# Mutating an antibody against an Lrp/AsnC regulator

Our target was an Lrp/AsnC family transcriptional regulator from Halobacteriales.

Target sequence: MVRAFIMTRVETGHAEGVLAEVSGFERVTEAKVVAGDFDLVVEAEGEEVYDVLHSASNAIRGLTHVVDTKTYVCLE

Starting antibody Fv, with each chain numbered sequentially: VH: EVKLVESGGGLVKPGGSLKLSCAASGFAFAYFRMSWVRQTADKRLEWVASISTEGKTYYSGSVKGRFTISRDIARNILYLQMSSLRSEDTAMYYCARAKGAKGGLDYWGQGTLVTVSA VL: DVVVTQTPLSLPVSLGDQASISCRSSQSLLSSSGYNYLEWYLQKPGQSPKLLIYKASNRDSGVPDRFSGSGSGTDFTLKISRVEAEDLGVYYCFQSYSDVQTFGGGTKLEIK

Predicted complex (target, then binder):
Amino acid sequence: MVRAFIMTRVETGHAEGVLAEVSGFERVTEAKVVAGDFDLVVEAEGEEVYDVLHSASNAIRGLTHVVDTKTYVCLE
Amino acid sequence: EVKLVESGGGLVKPGGSLKLSCAASGFAFAYFRMSWVRQTADKRLEWVASISTEGKTYYSGSVKGRFTISRDIARNILYLQMSSLRSEDTAMYYCARAKGAKGGLDYWGQGTLVTVSA
Amino acid sequence: DVVVTQTPLSLPVSLGDQASISCRSSQSLLSSSGYNYLEWYLQKPGQSPKLLIYKASNRDSGVPDRFSGSGSGTDFTLKISRVEAEDLGVYYCFQSYSDVQTFGGGTKLEIK
């Protein structure tokens, strides 16, 4: 099981809408609106690194109001 | 706004084939795990098959080797190709969307009836 | 395959009663991440099943707070604190832990 955290920047006013969309994705286990340099923290899991990168990180980056993402794959 | 509409059910003889379709709308179809679930006349529910976001497929033991789940991402259609049909495959077939990483099925279609009878 | 067993098969109640339905799994449904992959569904007459509870204890959107799920590992319970007429139907538990997923046999909630 591979885990990752995906920090997500969202266009102003769109954090709740993006949260709702992301929370249903297969590889997303948790998502929260946060304060700071990013607007969402998204937790993801998969059998392989590819699952997380393809089906969570890239999927989120492709959403209409998402400006940027940074993905941190967990080593432990 | 999430909508799932099954089609393709009907009457078929044992040993025959049938392909079910599920038209999906109102959500990012490519990024959700999708499932087929069937309900027999005695109201028992049986999970039949699932397809992951990455295209991996999973089957119940009762249908493995005879049924194929697939999808057309561009058209937002989920399929179930059924072959070597048996009388015990007679059921209402539902298309369902999985919630999150594993399979809480939060939206279901209205179902399409498959009858396998000589 | 993981077997999930529901009890009772039929549960007659009066409106306003508390109702309790049990689901027991042949294997633990608790993941290494701490999630119990057990769901509850209600199917009202003439309708498709609807998700009530996911990950053992989380209500799906729009589900009244009189529904609560509890349990961990192998033993799970759905409770309805005050049964209303719209709660009548067949309840199913479902394990989504395994690659091969399975439903319980169903519990019919009906008026005495």

However plausible they seem, all the structures and binding effects here were computed, not measured.

## The heavy loops around target Phe25 and Glu26

We began with heavy Arg33Tyr+Glu54Met, and the predicted verdict was a large loss. Heavy Arg33, in CDR-H1, had formed a salt bridge with target Glu26. Heavy Glu54, in CDR-H2, had paired with target Arg27, hydrogen-bonded to Ser55 and rested against Tyr50 and Asp51. With both replaced, the antibody could not be placed reliably on the target. Removing both charge pairs was a plausible cause, though their effects could not be separated.

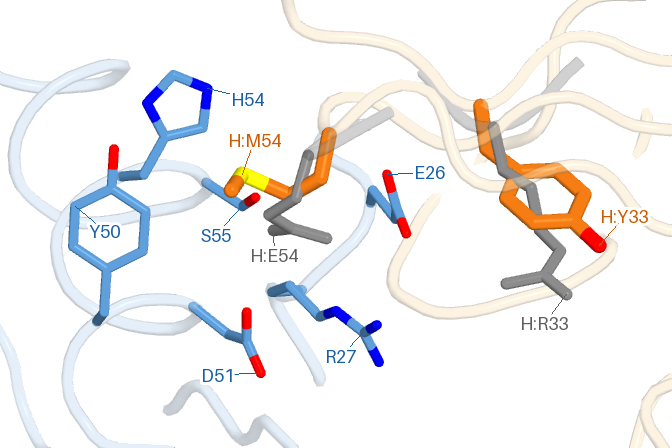
Heavy Arg33Tyr+Glu54Met near target Glu26, Arg27, Asp51 and Ser55, with old side chains in gray, new ones in orange and target residues in blue. Each close-up shows one of several predicted models, with close polar atoms joined by dashes; the description keeps to bonds found in a majority of the models.

Predicted binding with heavy Arg33Ile+Thr53Asp worsened sharply against the template, our best design so far and still the starting one. Heavy Thr53 had hydrogen-bonded to target Glu26 through both backbone and side chain. No dependable structure emerged, but adding an acid beside that glutamate while removing its arginine partner probably invited repulsion.

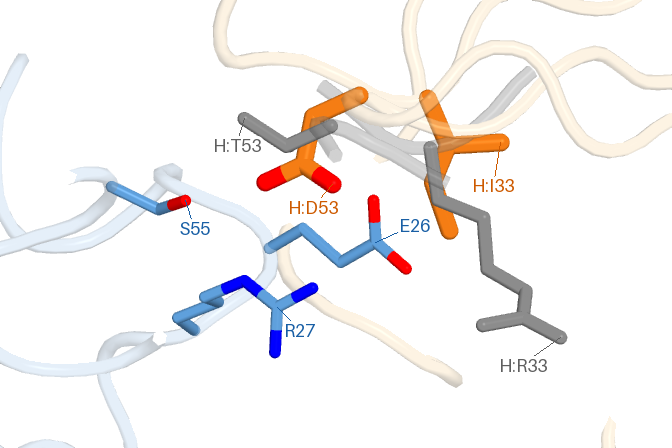
Heavy Arg33Ile+Thr53Asp with target Glu26, Arg27 and Ser55.

Heavy Tyr31Glu+Gly100Arg with light Ser33Asn rendered the antibody far less potent in the prediction. Heavy Tyr31 had lain against target Phe25 and Ala59, heavy Gly100 had shared a backbone hydrogen bond with target Gly24, and light Ser33 had bonded to target Glu45. The new arrangement was too uncertain to read. A glutamate seemed a poor match for the tyrosine's nonpolar neighbors, but any of the mutations could have contributed.

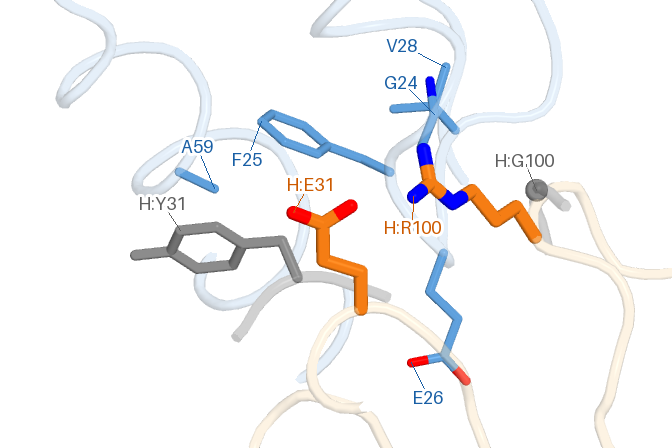
Heavy Tyr31Glu+Gly100Arg with target Gly24, Phe25, Glu26 and Ala59.

Had heavy Phe32Tyr+Ala101Ile been adopted, the target would have been held about equally tightly, according to the model. Heavy Tyr32 kept the contact with target Gly24 but lost Phe25. In CDR-H3, heavy Ile101 retained a backbone bond to target Glu26, and its longer side chain reached Thr29 and Glu45. That added contact brought no net benefit, so the template stayed.

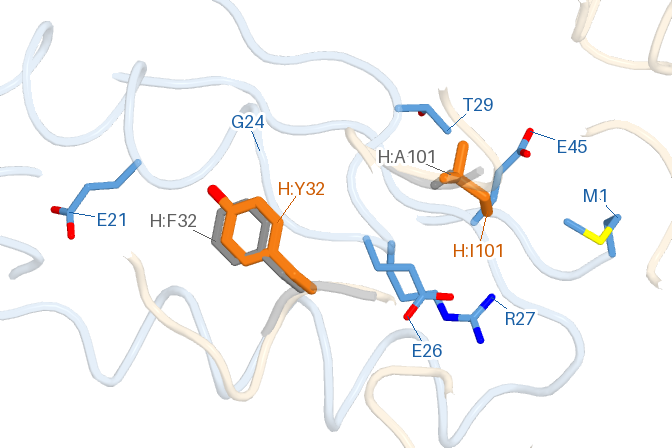
Heavy Phe32Tyr+Ala101Ile with target Gly24, Glu26, Thr29 and Glu45.

Next came heavy Ala28Thr, and the computed verdict was neutral. The alanine, in CDR-H1, had only grazed target Phe25, and the threonine only grazed target Glu21. Its hydroxyl made no hydrogen bond to the target in this setting, which may explain why so little changed.

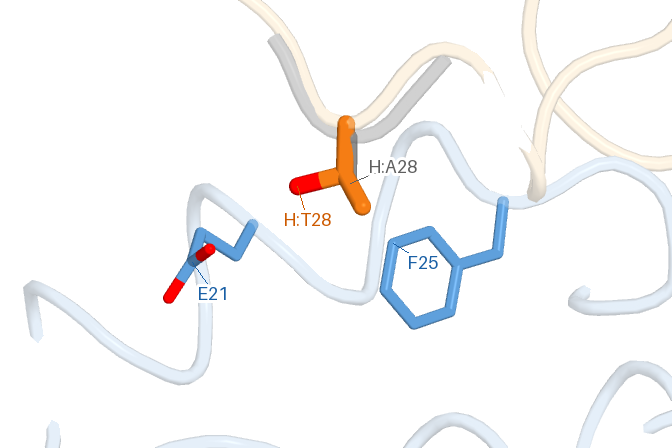
Heavy Ala28Thr with target Glu21 and Phe25.

Modelled binding with heavy Tyr31Ile+Ser52Asp and light Tyr35Asn fell steeply. Heavy Ser52 had sat at the fringe of target Glu26 and Arg27, and light Tyr35 at the fringe of target Thr29, Glu30 and Glu43. This candidate gave no trustworthy complex. The suspects included the loss of an aromatic ring beside target Phe25 and, again, a new acid near Glu26.

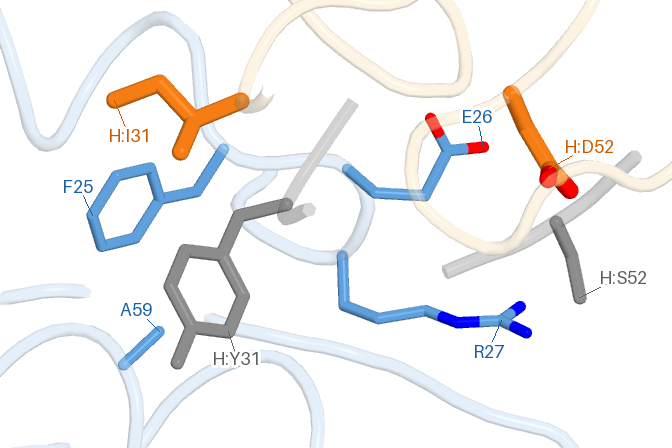
Heavy Tyr31Ile+Ser52Asp with target Phe25, Glu26, Arg27 and Ala59.

Heavy Phe32Tyr on its own left the antibody's predicted potency about where it was. Either ring lay against target Gly24 and Phe25, so the extra hydroxyl was apparently tolerated without being useful. The template kept its phenylalanine.

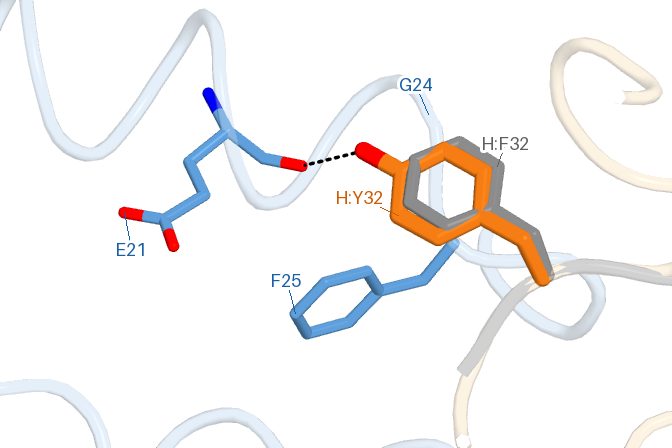
Heavy Phe32Tyr with target Glu21, Gly24 and Phe25.

Had we taken heavy Tyr31Arg+Phe32Trp+Arg33Glu, the expected hold on the target would have been far weaker. These consecutive CDR-H1 residues had covered target Gly24, Phe25 and Glu26, and their replacements yielded no credible binding geometry. Reversing the charge opposite Glu26 looked unfavorable, although the new arginine and bulkier tryptophan could also have disturbed the fit.

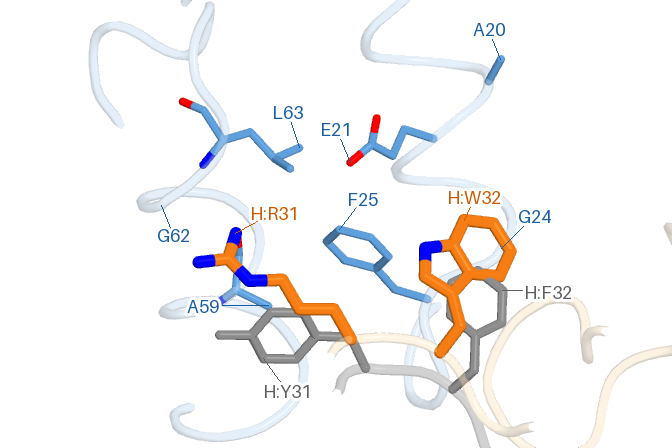
Heavy Tyr31Arg+Phe32Trp with target Glu21, Gly24, Phe25, Ala59 and Leu63.

For heavy Tyr31Asp with light Tyr35Arg, the predicted verdict was a large loss. A short, charged aspartate could hardly reproduce the heavy tyrosine's broad contact with target Phe25 and Ala59. The light arginine might in principle have suited nearby target Glu30 and Glu43, but the complex was too uncertain to show any pairing or to assign blame.

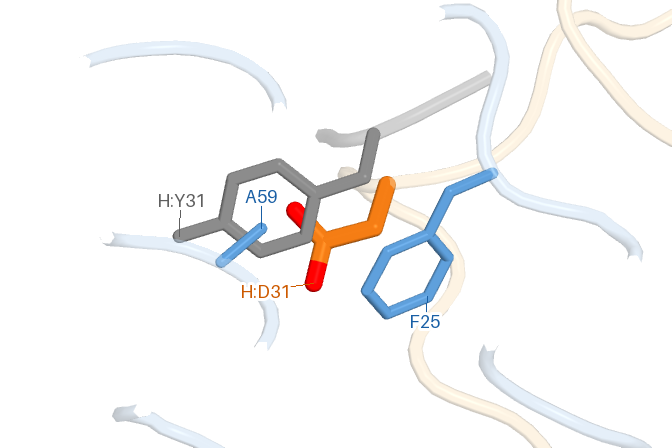
Heavy Tyr31Asp with target Phe25 and Ala59.

## CDR-H3 and its neighbors along target Glu21 to Glu30

Predicted binding with heavy Ala28Thr+Lys99His improved greatly, and this candidate became the template. Heavy Lys99 had scarcely reached target Gly24, whereas the histidine settled against Ser23 and Gly24 and hydrogen-bonded to the Ser23 backbone. Heavy Thr28 now bonded to target Glu21. Elsewhere, heavy Ala101 exchanged its backbone bond with target Glu26 for one with Ser23, and light Tyr35 gained a hydrogen bond to target Glu43.

Remember that Ala28Thr alone had been neutral. That pointed to the histidine, either by itself or in cooperation with the threonine. Perhaps its compact ring let CDR-H3 sit more snugly along the target backbone.

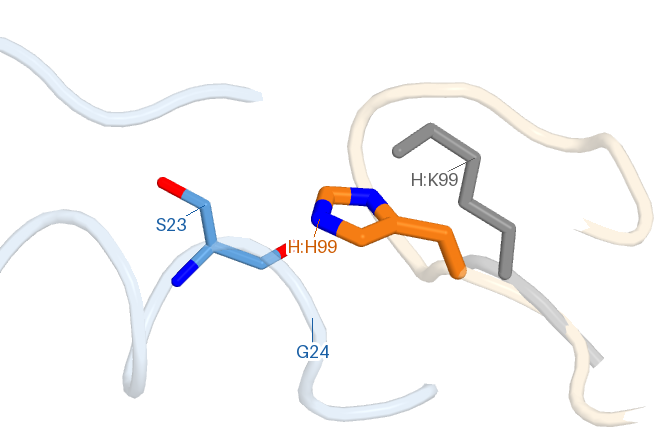
Heavy Lys99His with target Ser23 and Gly24.

Heavy Tyr31Ile+Ser52Asp+Glu54Lys rendered this new template a far weaker binder in the model. Heavy Ile31 still touched target Phe25 but no longer Ala59, and heavy Asp52 put a negative charge beside target Glu26. Heavy Lys54 gained a salt bridge to target Asp51, yet lost the hydrogen bond to Ser55 and faced Arg27 with a like charge. Because the target offered both charges here, the reversal seemed to relieve one conflict only to create another.

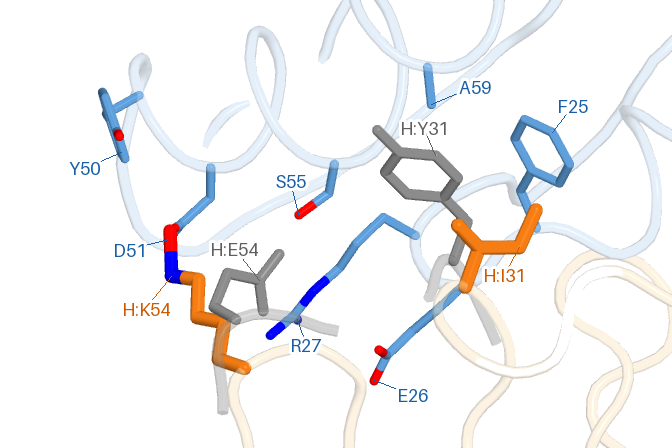
Heavy Tyr31Ile+Glu54Lys with target Phe25, Arg27, Asp51, Ser55 and Ala59.

Had heavy Tyr31Phe+Gly100Arg been adopted, the target would have been held more weakly, by prediction. Heavy Phe31 kept the tyrosine's contacts and added target His54 and Ser55. Heavy Arg100 kept the backbone bond to target Gly24, bonded to the Glu26 backbone and paired with Glu45.

Meanwhile, heavy His99 lost its packing against target Ser23, heavy Ala101 its backbone bond to target Val28, and light Ser33 its bond to target Glu45. A large side chain in place of glycine may have won its contacts at its neighbors' expense, though neither mutation was tested alone.

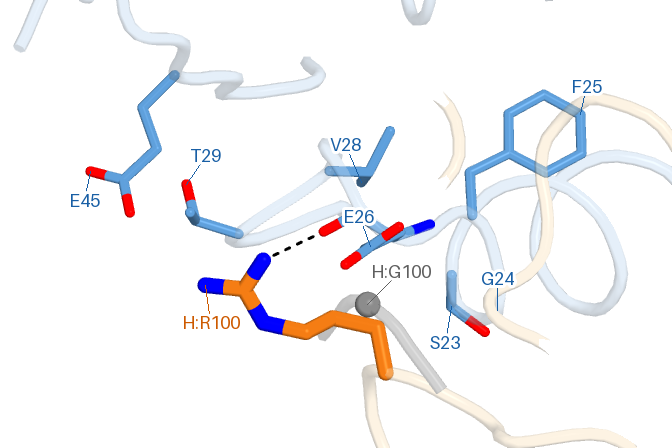
Heavy Gly100Arg with target Ser23, Gly24, Glu26, Val28 and Glu45.

We then came to heavy Arg33Lys+Gly100Ser with light Tyr35Lys, and the computed verdict was a large loss. Heavy Ser100 added hydrogen bonds to the backbone of target Phe25, Arg27 and Val28. However, heavy Lys33 hardly reached target Glu26, light Lys35 lacked the tyrosine's bond to target Glu43, and light Ser33 let go of target Glu45. The serine's new bonds apparently could not offset losses spread over both chains.

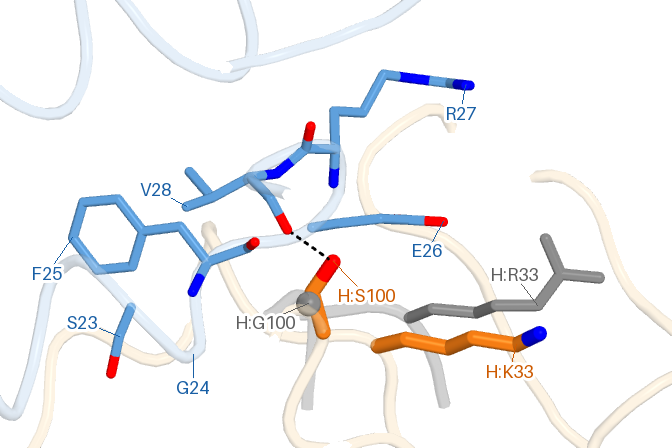
Heavy Arg33Lys+Gly100Ser with the target stretch from Ser23 to Val28.

Expected binding with heavy Tyr31Asp+Phe32Asn+Ala101Lys worsened greatly. Heavy Asp31 lost target Ala59, and heavy Asn32 traded the ring's contact with target Gly24 and Phe25 for a hydrogen bond to the Gly24 backbone. Heavy Lys101 formed a salt bridge with target Glu30 but also approached target Lys32. Stripping both rings from CDR-H1 plausibly cost more than this mixed electrostatic setting could repay.

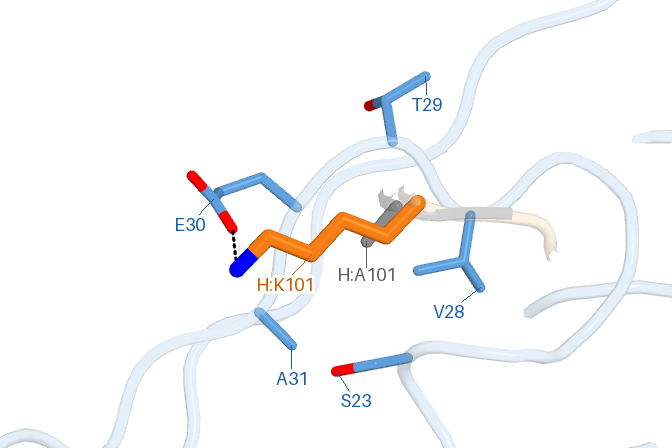
Heavy Ala101Lys with target Ser23, Val28, Thr29 and Glu30.

Heavy Ala101Val made the antibody more potent in the prediction, and it joined the template. The valine preserved the backbone bonds to target Ser23 and Val28, while extending the packing from Ser23 to Val28, Thr29 and Glu30. Here we could credit a single mutation. Its small branched side chain probably filled spare room without displacing the loop. Isoleucine had brought no net gain, but it had come with another mutation, on a template whose loop bonded differently.

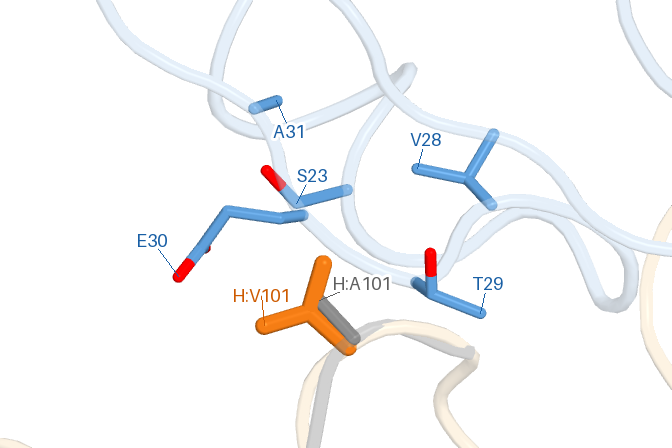
Heavy Ala101Val with target Ser23, Val28, Thr29 and Glu30.

## CDR-L1 at target Glu43 and Glu45, alongside the heavy loops

With heavy Phe32Leu+Arg33Lys and light Ser33Arg, the target was predicted to be held more tightly, and all three mutations were carried forward. Where light Ser33 had offered a hydrogen bond to target Glu45, the arginine formed salt bridges with both Glu43 and Glu45. It also lay against target Arg3, despite their like charges.

Heavy Leu32 still covered target Gly24 and Phe25, and heavy Thr28 gained a backbone bond to target Glu21 and contact with Phe25. Heavy Lys33 touched target Glu26 without the former salt bridge, so that bridge was dispensable here. The light arginine offered the most obvious explanation for the gain, but no candidate isolated it.

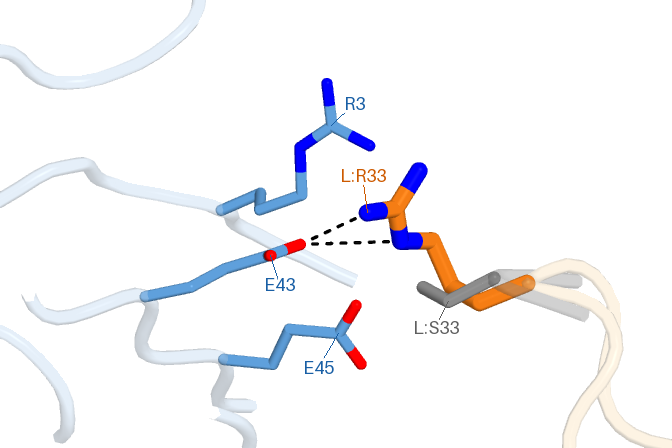
Light Ser33Arg with target Arg3, Glu43 and Glu45.

For heavy Tyr31Phe+Ser52Glu with light Arg33Tyr, the predicted verdict was a large loss. Light Tyr33 spread over target Met1, Val2, Arg3 and Glu45, but gave up the salt bridges. Heavy Glu52 paired with target Arg27 while crowding the like-charged Glu26. Heavy Phe31 lost target Ser55, and heavy Thr28 and Leu32 both slipped off target Phe25. Poorer charge matching and a looser CDR-H1 may both have mattered.

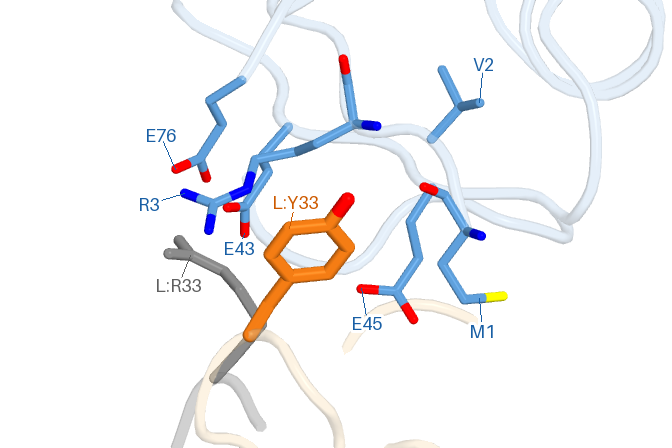
Light Arg33Tyr with target Met1, Val2, Arg3, Glu43 and Glu45.

## The whole interface

The best design overall carried heavy Ala28Thr+Phe32Leu+Arg33Lys+Lys99His+Ala101Val and light Ser33Arg. It was predicted to bind far better than the start, and its interface was modelled with confidence.

Final sequence: VH: EVKLVESGGGLVKPGGSLKLSCAASGFTFAYLKMSWVRQTADKRLEWVASISTEGKTYYSGSVKGRFTISRDIARNILYLQMSSLRSEDTAMYYCARAHGVKGGLDYWGQGTLVTVSA VL: DVVVTQTPLSLPVSLGDQASISCRSSQSLLSSRGYNYLEWYLQKPGQSPKLLIYKASNRDSGVPDRFSGSGSGTDFTLKISRVEAEDLGVYYCFQSYSDVQTFGGGTKLEIK

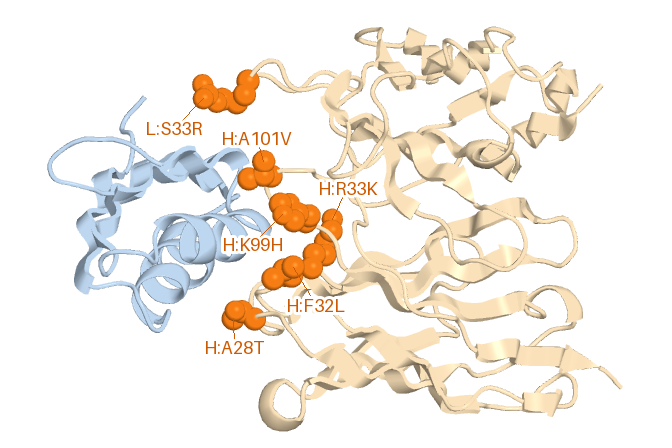
The final complex, with the target in pale blue, the antibody in pale orange and side chains that differ from the start as orange spheres.

So what did this target want? The predictions favored a CDR-H3 that followed the target backbone closely: histidine at heavy 99 against Ser23 and Gly24, glycine at heavy 100, and a compact hydrophobic valine at heavy 101 against target Val28 to Glu30. Around target Phe25, they favored tyrosine at heavy 31 and a ring or leucine at heavy 32, with heavy Thr28 bonding to target Glu21.

Among the polar contacts, the favored design kept a positive residue at heavy 33 and a hydrogen-bonding threonine at heavy 53 beside target Glu26. It paired heavy Glu54 with target Arg27, heavy Lys56 with target Glu47, and light Arg33 with target Glu43 and Glu45.

The predictions disfavored acids at heavy 33, 52 or 53, near target Glu26, and every candidate that replaced heavy Tyr31, Glu54 or Gly100, or light Tyr35. Those warnings all came from combined mutations, so none established an individual cause. Across the interface, new contacts were a poor guide unless we also checked what the neighboring residues had lost.